# Editing a nanobody against a PadR-family regulator

The starting design was a nanobody (VHH) of 119 residues, modelled against a transcription regulator PadR N-terminal domain-containing protein from Alphaproteobacteria.

Target sequence: MARWETQLRKGVLELVILLSLREREKYGFELISGIANRSSLELSEGTIYPLLLRLAKEDLIQSRLAQGDGGAPRKYYSVTPHGRQMLAAMTAGWAKLVASVEALATSETNQ

Starting nanobody: QVQLQESGGGLVQPGGSLRLSCAASGFTVIDYDMSWVRQAPGEGREWVSTIAEGSDEKYYADSVKGRFTIARDNVKNTLYLLMDSLKSDDTAVYYCARADDDFFELAYWGQGTQVTVSS

Backbone model:
């Protein structure tokens, strides 16, 4: 059970990150806390930071430094045009997977 | 293996100057945002300056702006902090760090170098 849930979470975290960034850029802590507040997903900094680096290397997201109030600059992440194409494909694939699983679950209960 | 080693600290009089160095190994400094952070005795860590990955874009805390300069040497793979017009308030252990403040748990830190500004 724990292994299955772990693999499931790994498979969806990139989609969740892209979804969280789809409407505007966010800095890292804002992204982590936003996901935690809107879902039951537990995300640590140790989990999300390597994913952000990988997504940036794959040109799915991009980042910029910005300094607001004279404190340390924050690194803001946003989705690239390639990332938006991938997000659309991932969202469609997720919907298809959900529909397939539900179809089988409903068929099994109807015996 | 990522390693950061600070040097160049010491005792200096008010108004004096120092240059801190941070030798990096296991990664290339231009590929990452690099920062200087300081910690005075009994206080929390205070961000000092950041130089952006891949560019010469530089940021400074208001307390050091106009007095401190961050720089890097990509041939020597070394980060610098040039400190001018030093004040007693600048007394602290200075650390160089890889990563921004949002992900401190994932940041790599050096051992630090002591800067003491005293008459």
């Amino acid at each position: 059970m724990a292994r299955w849930e772990t693999q499931l979470r790994k498979g969806v975290l990139e989609l969740v990150i892209l979804l969280s960034l789809r409407e505007r850029e966010k800095y890292g802590f804002e992204l982590i806390s936003g996901i935690a507040n809107r879902s039951s997903l537990e995300l640590s900094e140790g989990t999300i930071y390597p994913l952000l680096l990988r997504l940036a290397k794959e040109d799915l997201i991009q980042s910029r430094l910005a300094q607001g109030d004279g404190g340390a600059p924050r690194k803001y992440y946003s989705v690239t045009p390639h990332g938006r194409q991938m997000l659309a494909a991932m969202t469609a694939g997720w919907a298809k997977l959900v529909a397939s699983v539900e179809a089988l679950a409903t068929s099994e209960t109807n015996q | 293996q990522v390693q950061l080693q600070e040097s160049g600290g010491g005792l200096v009089q008010p108004g004096g100057s120092l240059r801190l160095s941070c030798a990096a190994s296991g990664f290339t400094v231009i590929d990452y945002d690099m920062s200087w952070v300081r910690q005075a005795p009994g206080e929390g860590r205070e961000w000092v300056s950041t130089i952006a990955e891949g560019s010469d874009e530089k940021y400074y805390a208001d307390s050091v702006k106009g007095r401190f300069t961050i720089a890097r040497d990509n041939v020597k793979n070394t980060l610098y902090l040039l400190m001018d017009s030093l004040k007693s308030d600048d007394t602290a252990v200075y650390y160089c760090a890889r990563a921004d403040d949002d992900f401190f748990e994932l940041a790599y830190w050096g051992q630090g170098t002591q800067v003491t500004v005293s008459s």

All structures and binding effects here were computed, and would need experiments to confirm them. Numbering runs sequentially along each chain and follows no antibody scheme. Residues belong to the nanobody unless marked as the target's.

The nanobody began with CDR2 and nearby framework against a strand and loop of the target. W47 lay on target G71, A72 and P73, and T50 also touched that proline. Y59 rested on target L65, Q67 and P73 and hydrogen-bonded to the leucine's backbone, while the backbone of Y60 bonded to target Q67. D33 and E53 formed salt bridges with target K75. From CDR3, F103 and L106 reached the helix carrying target Y49.

Each variant was made from, and compared with, the best design up to that point, called the template.

## 1. T50→Y, Y59→P and L106→T

With T50→Y, Y59→P and L106→T, the binder was predicted to rank below the starting template. It could no longer be placed reliably on the target, so its new contacts were unknown. Proline has no aromatic ring to lay across target L65, Q67 and P73, and tyrosine at 50 may have crowded target P73, but neither effect was isolated.

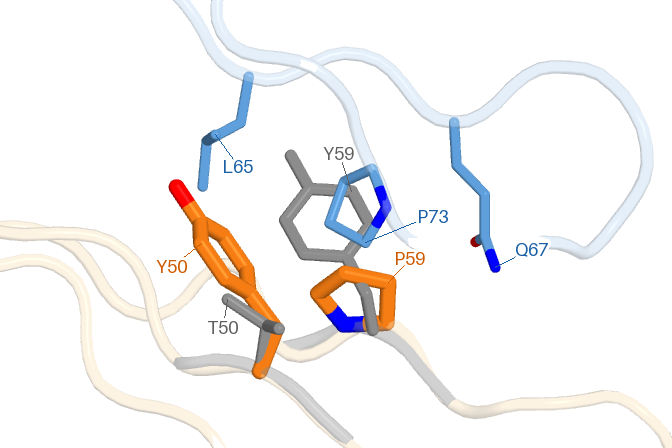
Y59→P and T50→Y are overlaid on the earlier pose near target L65, Q67 and P73, with old side chains gray, new ones orange and target residues blue. The close-ups each come from a single predicted structure, whose polar contacts are dashed; a bond that most other predictions lack is treated as absent in the text.

## 2. T50→V, A99→F and D102→Y

Carrying T50→V, A99→F and D102→Y, the nanobody was expected to bind less readily. In CDR3, A99 had made no lasting contact, and D102 had only brushed a surface including target R74 and K75. The edits added aromatic bulk there and removed the hydroxyl of T50. No dependable pose emerged to show which mattered.

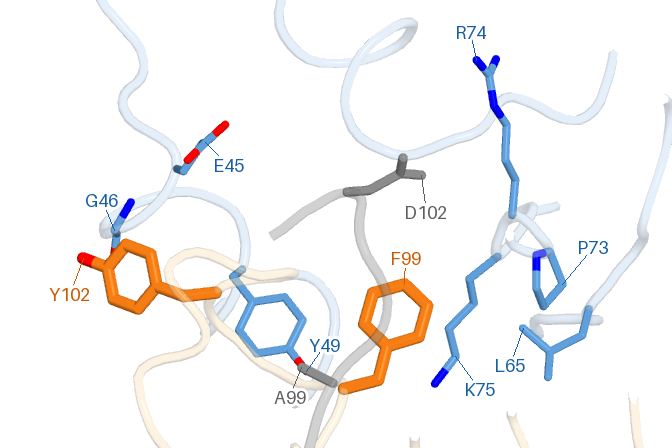
D102→Y and A99→F are laid onto the earlier pose near target E45, Y49, R74 and K75.

## 3. T50→I

As a result of T50→I, predicted affinity was lost. The threonine had rested against target P73, whereas the isoleucine variant found no convincing placement. Both side chains are beta-branched, so the extra size or the missing hydroxyl was the likely cause.

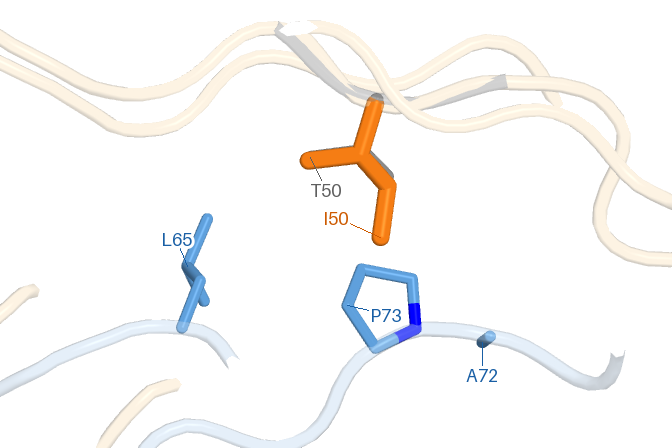
T50→I is superimposed on the earlier pose beside target L65, A72 and P73.

## 4. D33→Y, D102→I and L106→M

The D33→Y, D102→I and L106→M variant showed poorer modelled binding. D33 in CDR1 had touched target L65 and paired with target K75, a salt bridge that neutral tyrosine cannot make. That was a plausible cost, although the accompanying edits and an uncertain pose left it unproven.

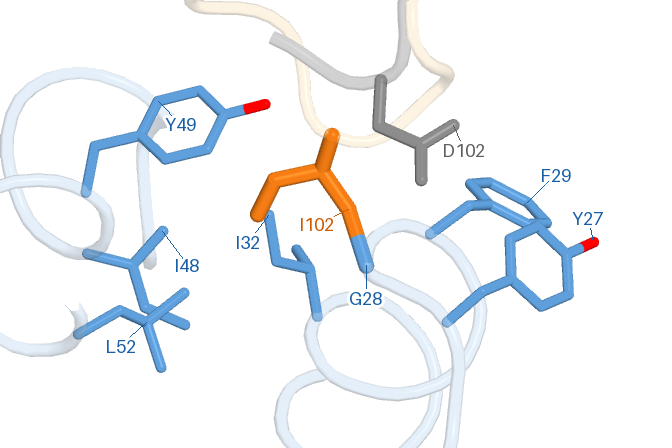
D102→I is shown with target Y27, G28, F29 and Y49 among the surrounding residues.

## 5. D33→T, T50→S and F103→I

Together, D33→T, T50→S and F103→I decreased the computed affinity. They removed a charge facing target K75, trimmed the side chain on target P73, and replaced a ring lying against target G28, E45, Y49 and L52. Any of these could have loosened the fit, and the new arrangement was too uncertain to interpret.

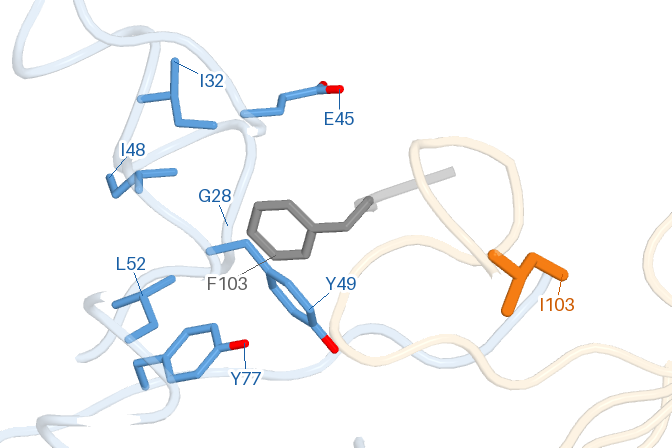
F103→I is overlaid on the earlier pose near target G28, E45, Y49 and L52.

## 6. T50→W

Assessed against the target, T50→W gave a predicted loss in affinity. A compact contact with target P73 gave way to a complex with no trustworthy geometry. Since isoleucine had also fared worse, this CDR2 site seemed to have little room to spare.

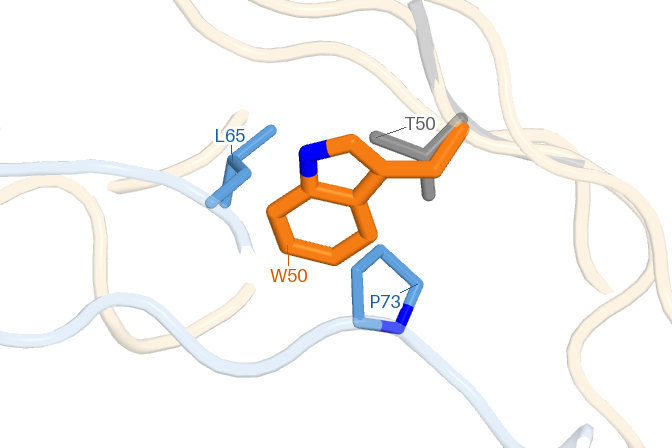
T50→W is laid onto the earlier pose next to target L65 and P73.

## 7. D101→G

With D101→G, the binder was predicted to rank above the template, and the edit was carried forward. The aspartate had leaned on target A72, while the glycine only grazed target Y49 and K75. Those contacts did not explain the gain. Glycine allows backbone angles that other residues resist, so it may have let CDR3 settle more comfortably.

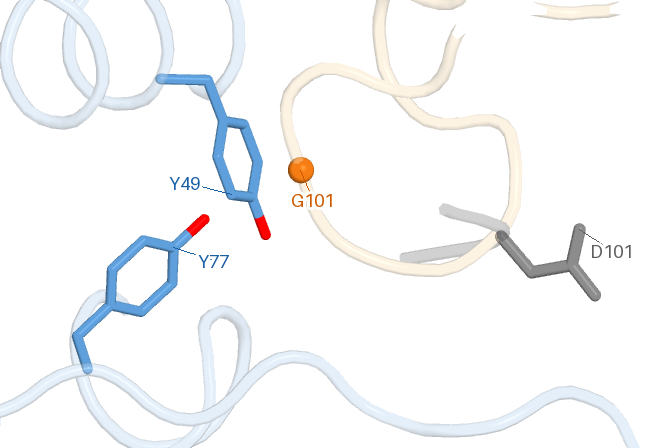
D101→G is shown near target Y49 and Y77, with the old binder laid onto the new pose.

## 8. E53→D, E105→G and L106→P

After E53→D, E105→G and L106→P, the nanobody was expected to bind far less readily. E53 had lightly touched target S63 and K75, E105 had sat near target E45, and L106 had lain against target E45, G46 and Y49. The variant had no reliable pose. Adjacent glycine and proline could have reshaped CDR3, but this variant could not apportion the loss.

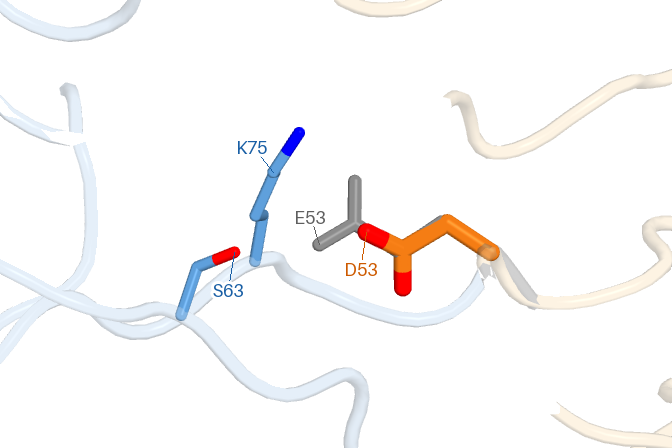
E53→D is superimposed on the earlier pose beside target S63 and K75.

## 9. L106→P

With L106→P alone, predicted affinity was neither clearly gained nor lost, and the template stayed. Proline gave up the leucine's contacts with target E45, G46 and Y49. Elsewhere, F103 met target L65, and D102 lost a hydrogen bond to the backbone of target G28. The leucine thus appeared dispensable, and proline by itself did not account for variant 8.

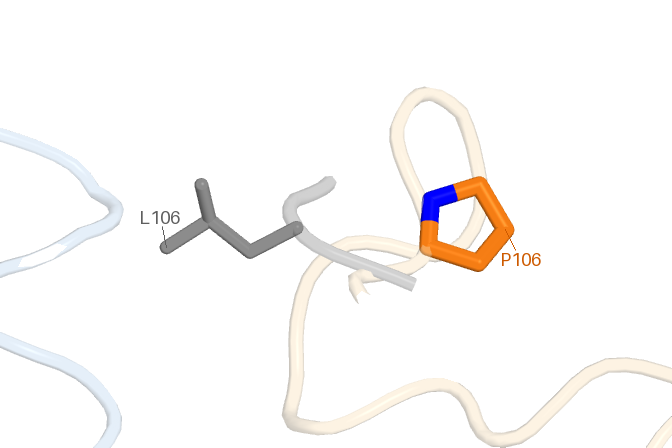
L106→P is shown with the old binder laid onto the new pose and no target residue near enough to draw.

## 10. T50→Q

The T50→Q variant showed poorer predicted binding. Glutamine still touched target P73, and D100 and F103 picked up contacts with target K75 and L52 respectively, but D33 came away from target L65. Polarity alone was apparently insufficient at 50, where the longer side chain may have shifted the surrounding fit.

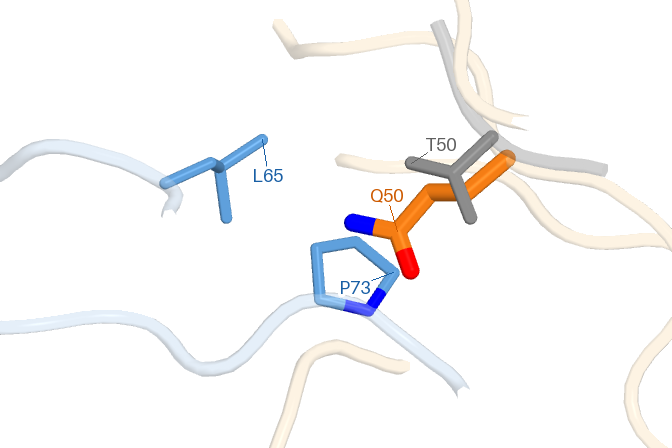
T50→Q is shown beside target L65 and P73.

## 11. Y59→H, G101→E and L106→K

The combination of Y59→H, G101→E and L106→K sharply decreased modelled affinity. No convincing complex remained. Histidine may have been unable to reproduce the tyrosine's broad packing and its hydrogen bond to the backbone of target L65. Glutamate also returned an acid to 101, where replacing one with glycine had helped.

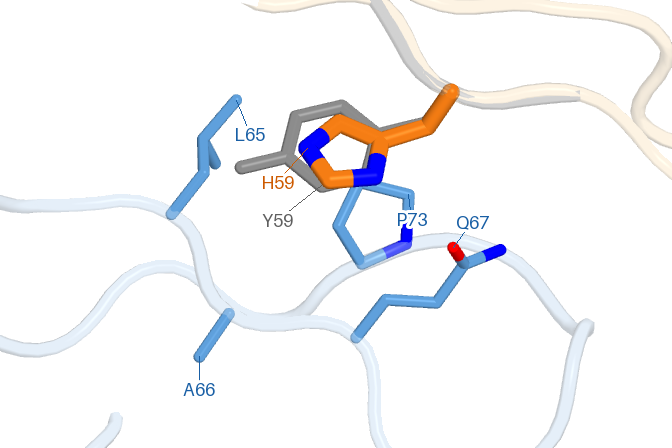
Y59→H is overlaid on the earlier pose near target L65, A66, Q67 and P73.

## 12. Y32→V, Y59→N and G101→L

For Y32→V, Y59→N and G101→L, the computed result was a large loss in affinity. The edits removed the ring of Y32 from target L53 and that of Y59 from target L65, Q67 and P73, and the pose became uncertain. This variant and the previous one both altered Y59 and G101, casting suspicion on those edits without separating them.

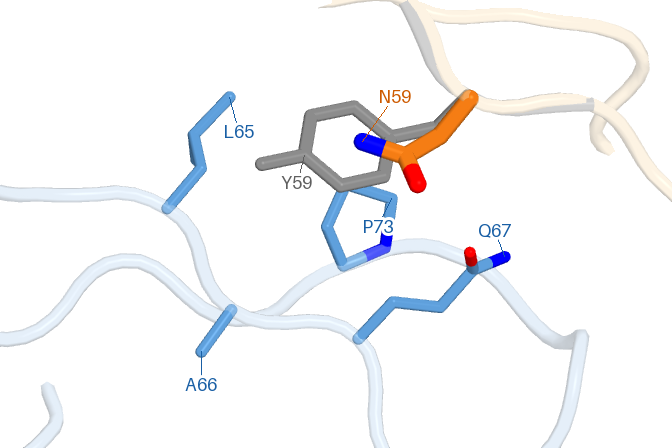
Y59→N is laid onto the earlier pose near target L65, A66, Q67 and P73.

## 13. V29→F, K58→T and L106→P

With V29→F, K58→T and L106→P, the binder was predicted to outrank the template, and all three edits were kept. Positions 29 and 58 made no steady contact before or after, and proline again surrendered the leucine's packing. However, D31 now rested on target L53 and formed a salt bridge with target K57.

The benefit therefore looked indirect. Proline alone had been roughly neutral, and F29 might have repositioned CDR1, but no single edit could be credited.

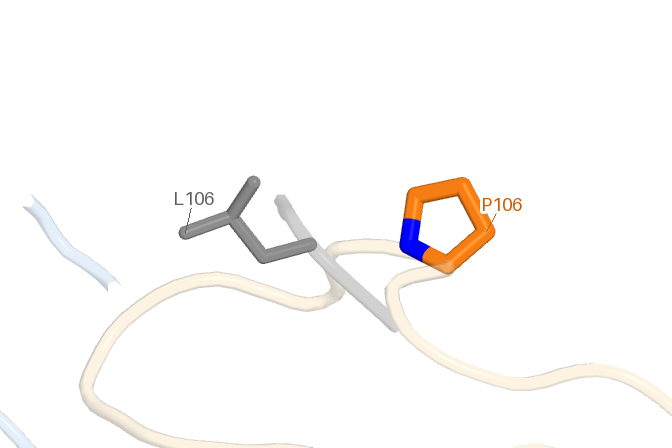
L106→P appears with the old binder superimposed on the new pose and no target residue within drawing range.

## 14. Y59→T, D102→M and E105→R

Bearing Y59→T, D102→M and E105→R, the nanobody was expected to bind much less readily. It lost the ring at 59 and the aspartate that had touched target Y27 and hydrogen-bonded to the backbone of target G28. Arginine at 105 might in principle attract target E45, but there was no dependable pose to support such a pairing.

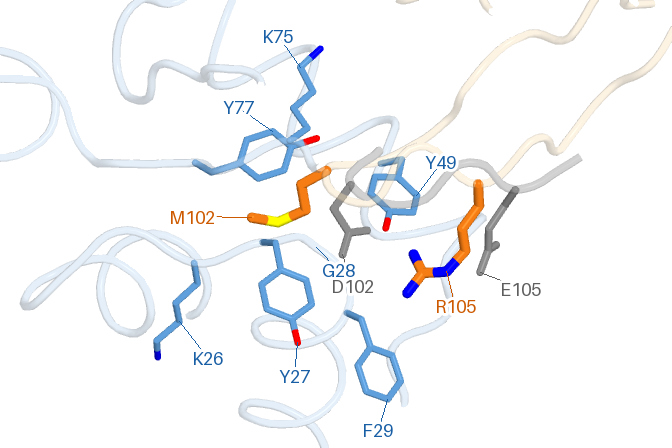
D102→M and E105→R are overlaid on the earlier pose near target Y27, G28, F29 and Y49.

## 15. D31→I

As a result of D31→I, modelled affinity fell. Isoleucine kept the contact with target L53 but lost the salt bridge to target K57, while D102 gained a contact with target F29. This suggested that the charge of D31 contributed something that hydrophobic packing on the helix could not replace.

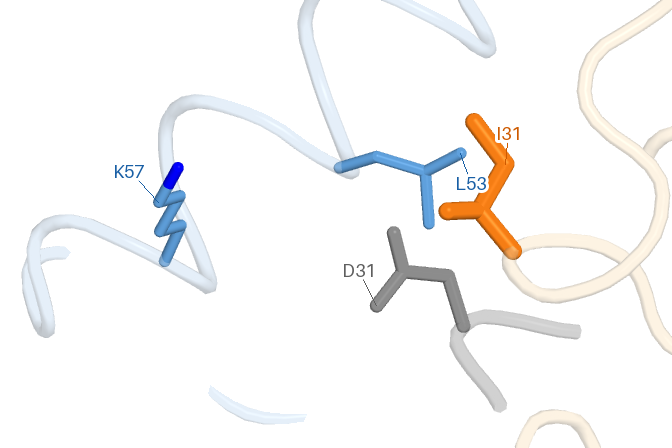
D31→I is shown beside target L53 and K57.

## 16. E105→G

The E105→G variant showed far poorer predicted binding. E105 had been close to the like-charged target E45, yet removing this apparent repulsion left no reliable pose. The contacts did not explain the result. Glutamate may have supported the shape of CDR3, or glycine may have made it too mobile. Either way, this edit became a plausible cause of the loss in variant 8.

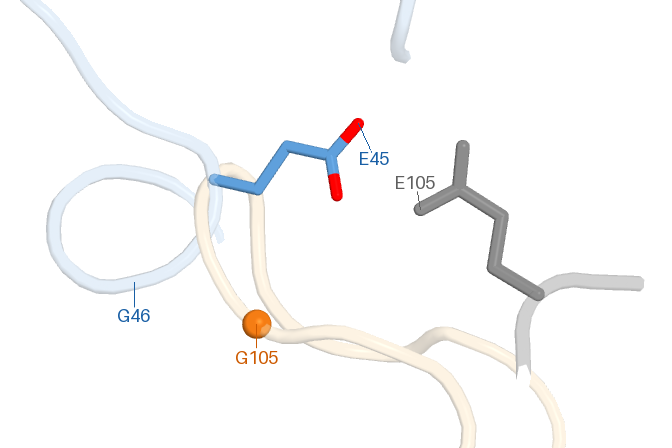
E105→G is laid onto the earlier pose near target E45 and G46.

## 17. F103→Q

The F103→Q edit left computed affinity about the same and was not adopted. In this template the phenylalanine lay against target R74, whereas glutamine found no steady partner. The ring had changed neighbours from one design to another, which suggested that it was not a fixed anchor.

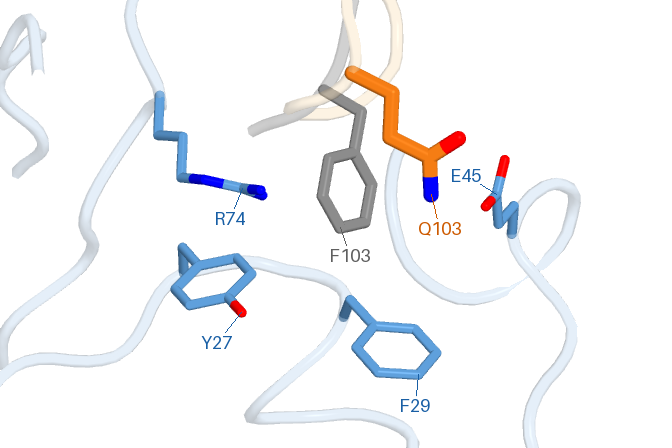
F103→Q is shown with target Y27, F29, E45 and R74.

## 18. E53→D, D56→G and D100→Y

Assessed against the target, E53→D, D56→G and D100→Y gave a large predicted gain in affinity, and the variant became the template. The shorter acid at 53 preserved the salt bridge with target K75, and position 56 stayed out of steady contact. Y100 lay on target Y49 as the aspartate had, now offering an aromatic partner.

The unedited D102 gained packing against target A72, a backbone-to-backbone hydrogen bond with target P73 and a salt bridge with target R74. Tyrosine may have seated CDR3 so that it engaged both helix and loop, although the credit belonged to the edits as a group.

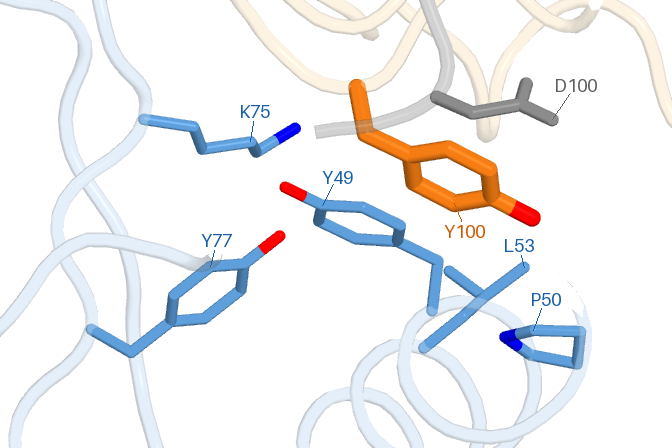
D100→Y is shown among target Y49, P50, L53, K75 and Y77.

## 19. D33→E, A52→I and F103→I

With D33→E, A52→I and F103→I, the binder was predicted to rank far below the template. E33 kept the salt bridge with target K75 but left target L65, against which I52 now packed where alanine had only grazed. I103 retained target Y49 but lost target E45.

In addition, T50 parted from target P73, and D53 lost its salt bridge with target K75. Larger side chains at 33 and 52 may have wedged these neighbours away, though neither was tested alone.

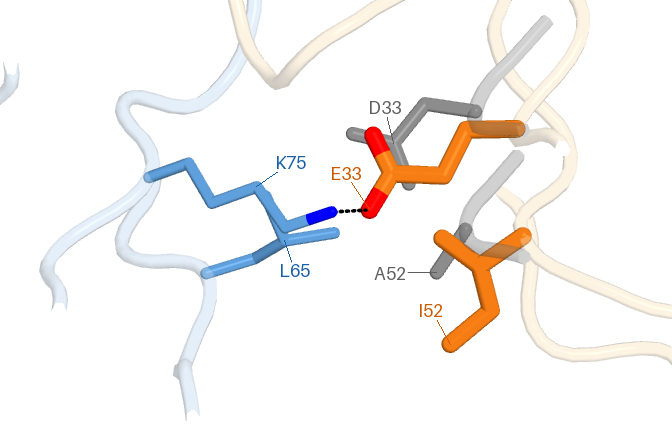
D33→E and A52→I are shown beside target L65 and K75.

## The resulting design

Variant 18 was the best overall, predicted to bind far better than the start. It carried V29→F, E53→D, D56→G, K58→T, D100→Y, D101→G and L106→P, and its interface was modelled with confidence.

Final nanobody: QVQLQESGGGLVQPGGSLRLSCAASGFTFIDYDMSWVRQAPGEGREWVSTIADGSGETYYADSVKGRFTIARDNVKNTLYLLMDSLKSDDTAVYYCARAYGDFFEPAYWGQGTQVTVSS

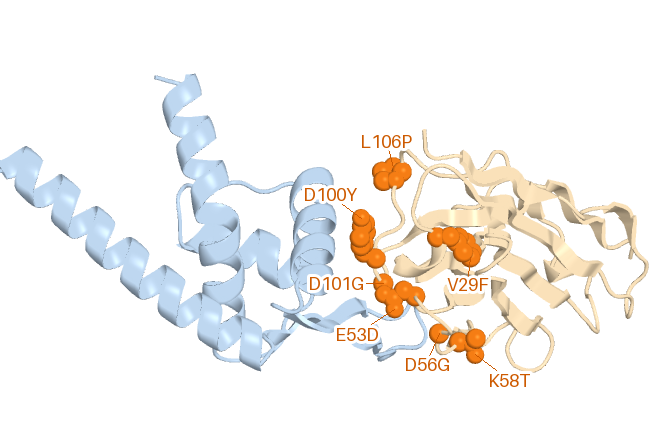
The whole final complex shows the target in pale blue and the binder in pale orange, with side chains that differ from the start as orange spheres.

## What this target wants from a binder

The predictions favored acids facing the target's basic residues: D31 at target K57, D33 and D53 at target K75, and D102 at target R74. Of these, only D31 was tested by a single edit.

They also favored aromatic rings on the target's exposed surfaces: W47 and Y59 around target P73, Y32 on target L53, and Y100 on target Y49. Hydrogen bonds from Y59 and the backbones of Y60 and D102 accompanied this packing. Support for these rings came from the modelled contacts and, apart from W47, from combined edits. Small, polar threonine was preferred at 50 and glycine at 101, while 103 and 106 each tolerated a replacement in the template tested.

The predictions argued against enlarging T50, replacing D31 with a hydrophobic residue, or exchanging E105 for glycine despite its like-charged neighbour. More tentatively, they disfavored losing the tyrosine at 59 and adding bulk at 33 and 52, where compact side chains appeared to let the acids gather around target K75.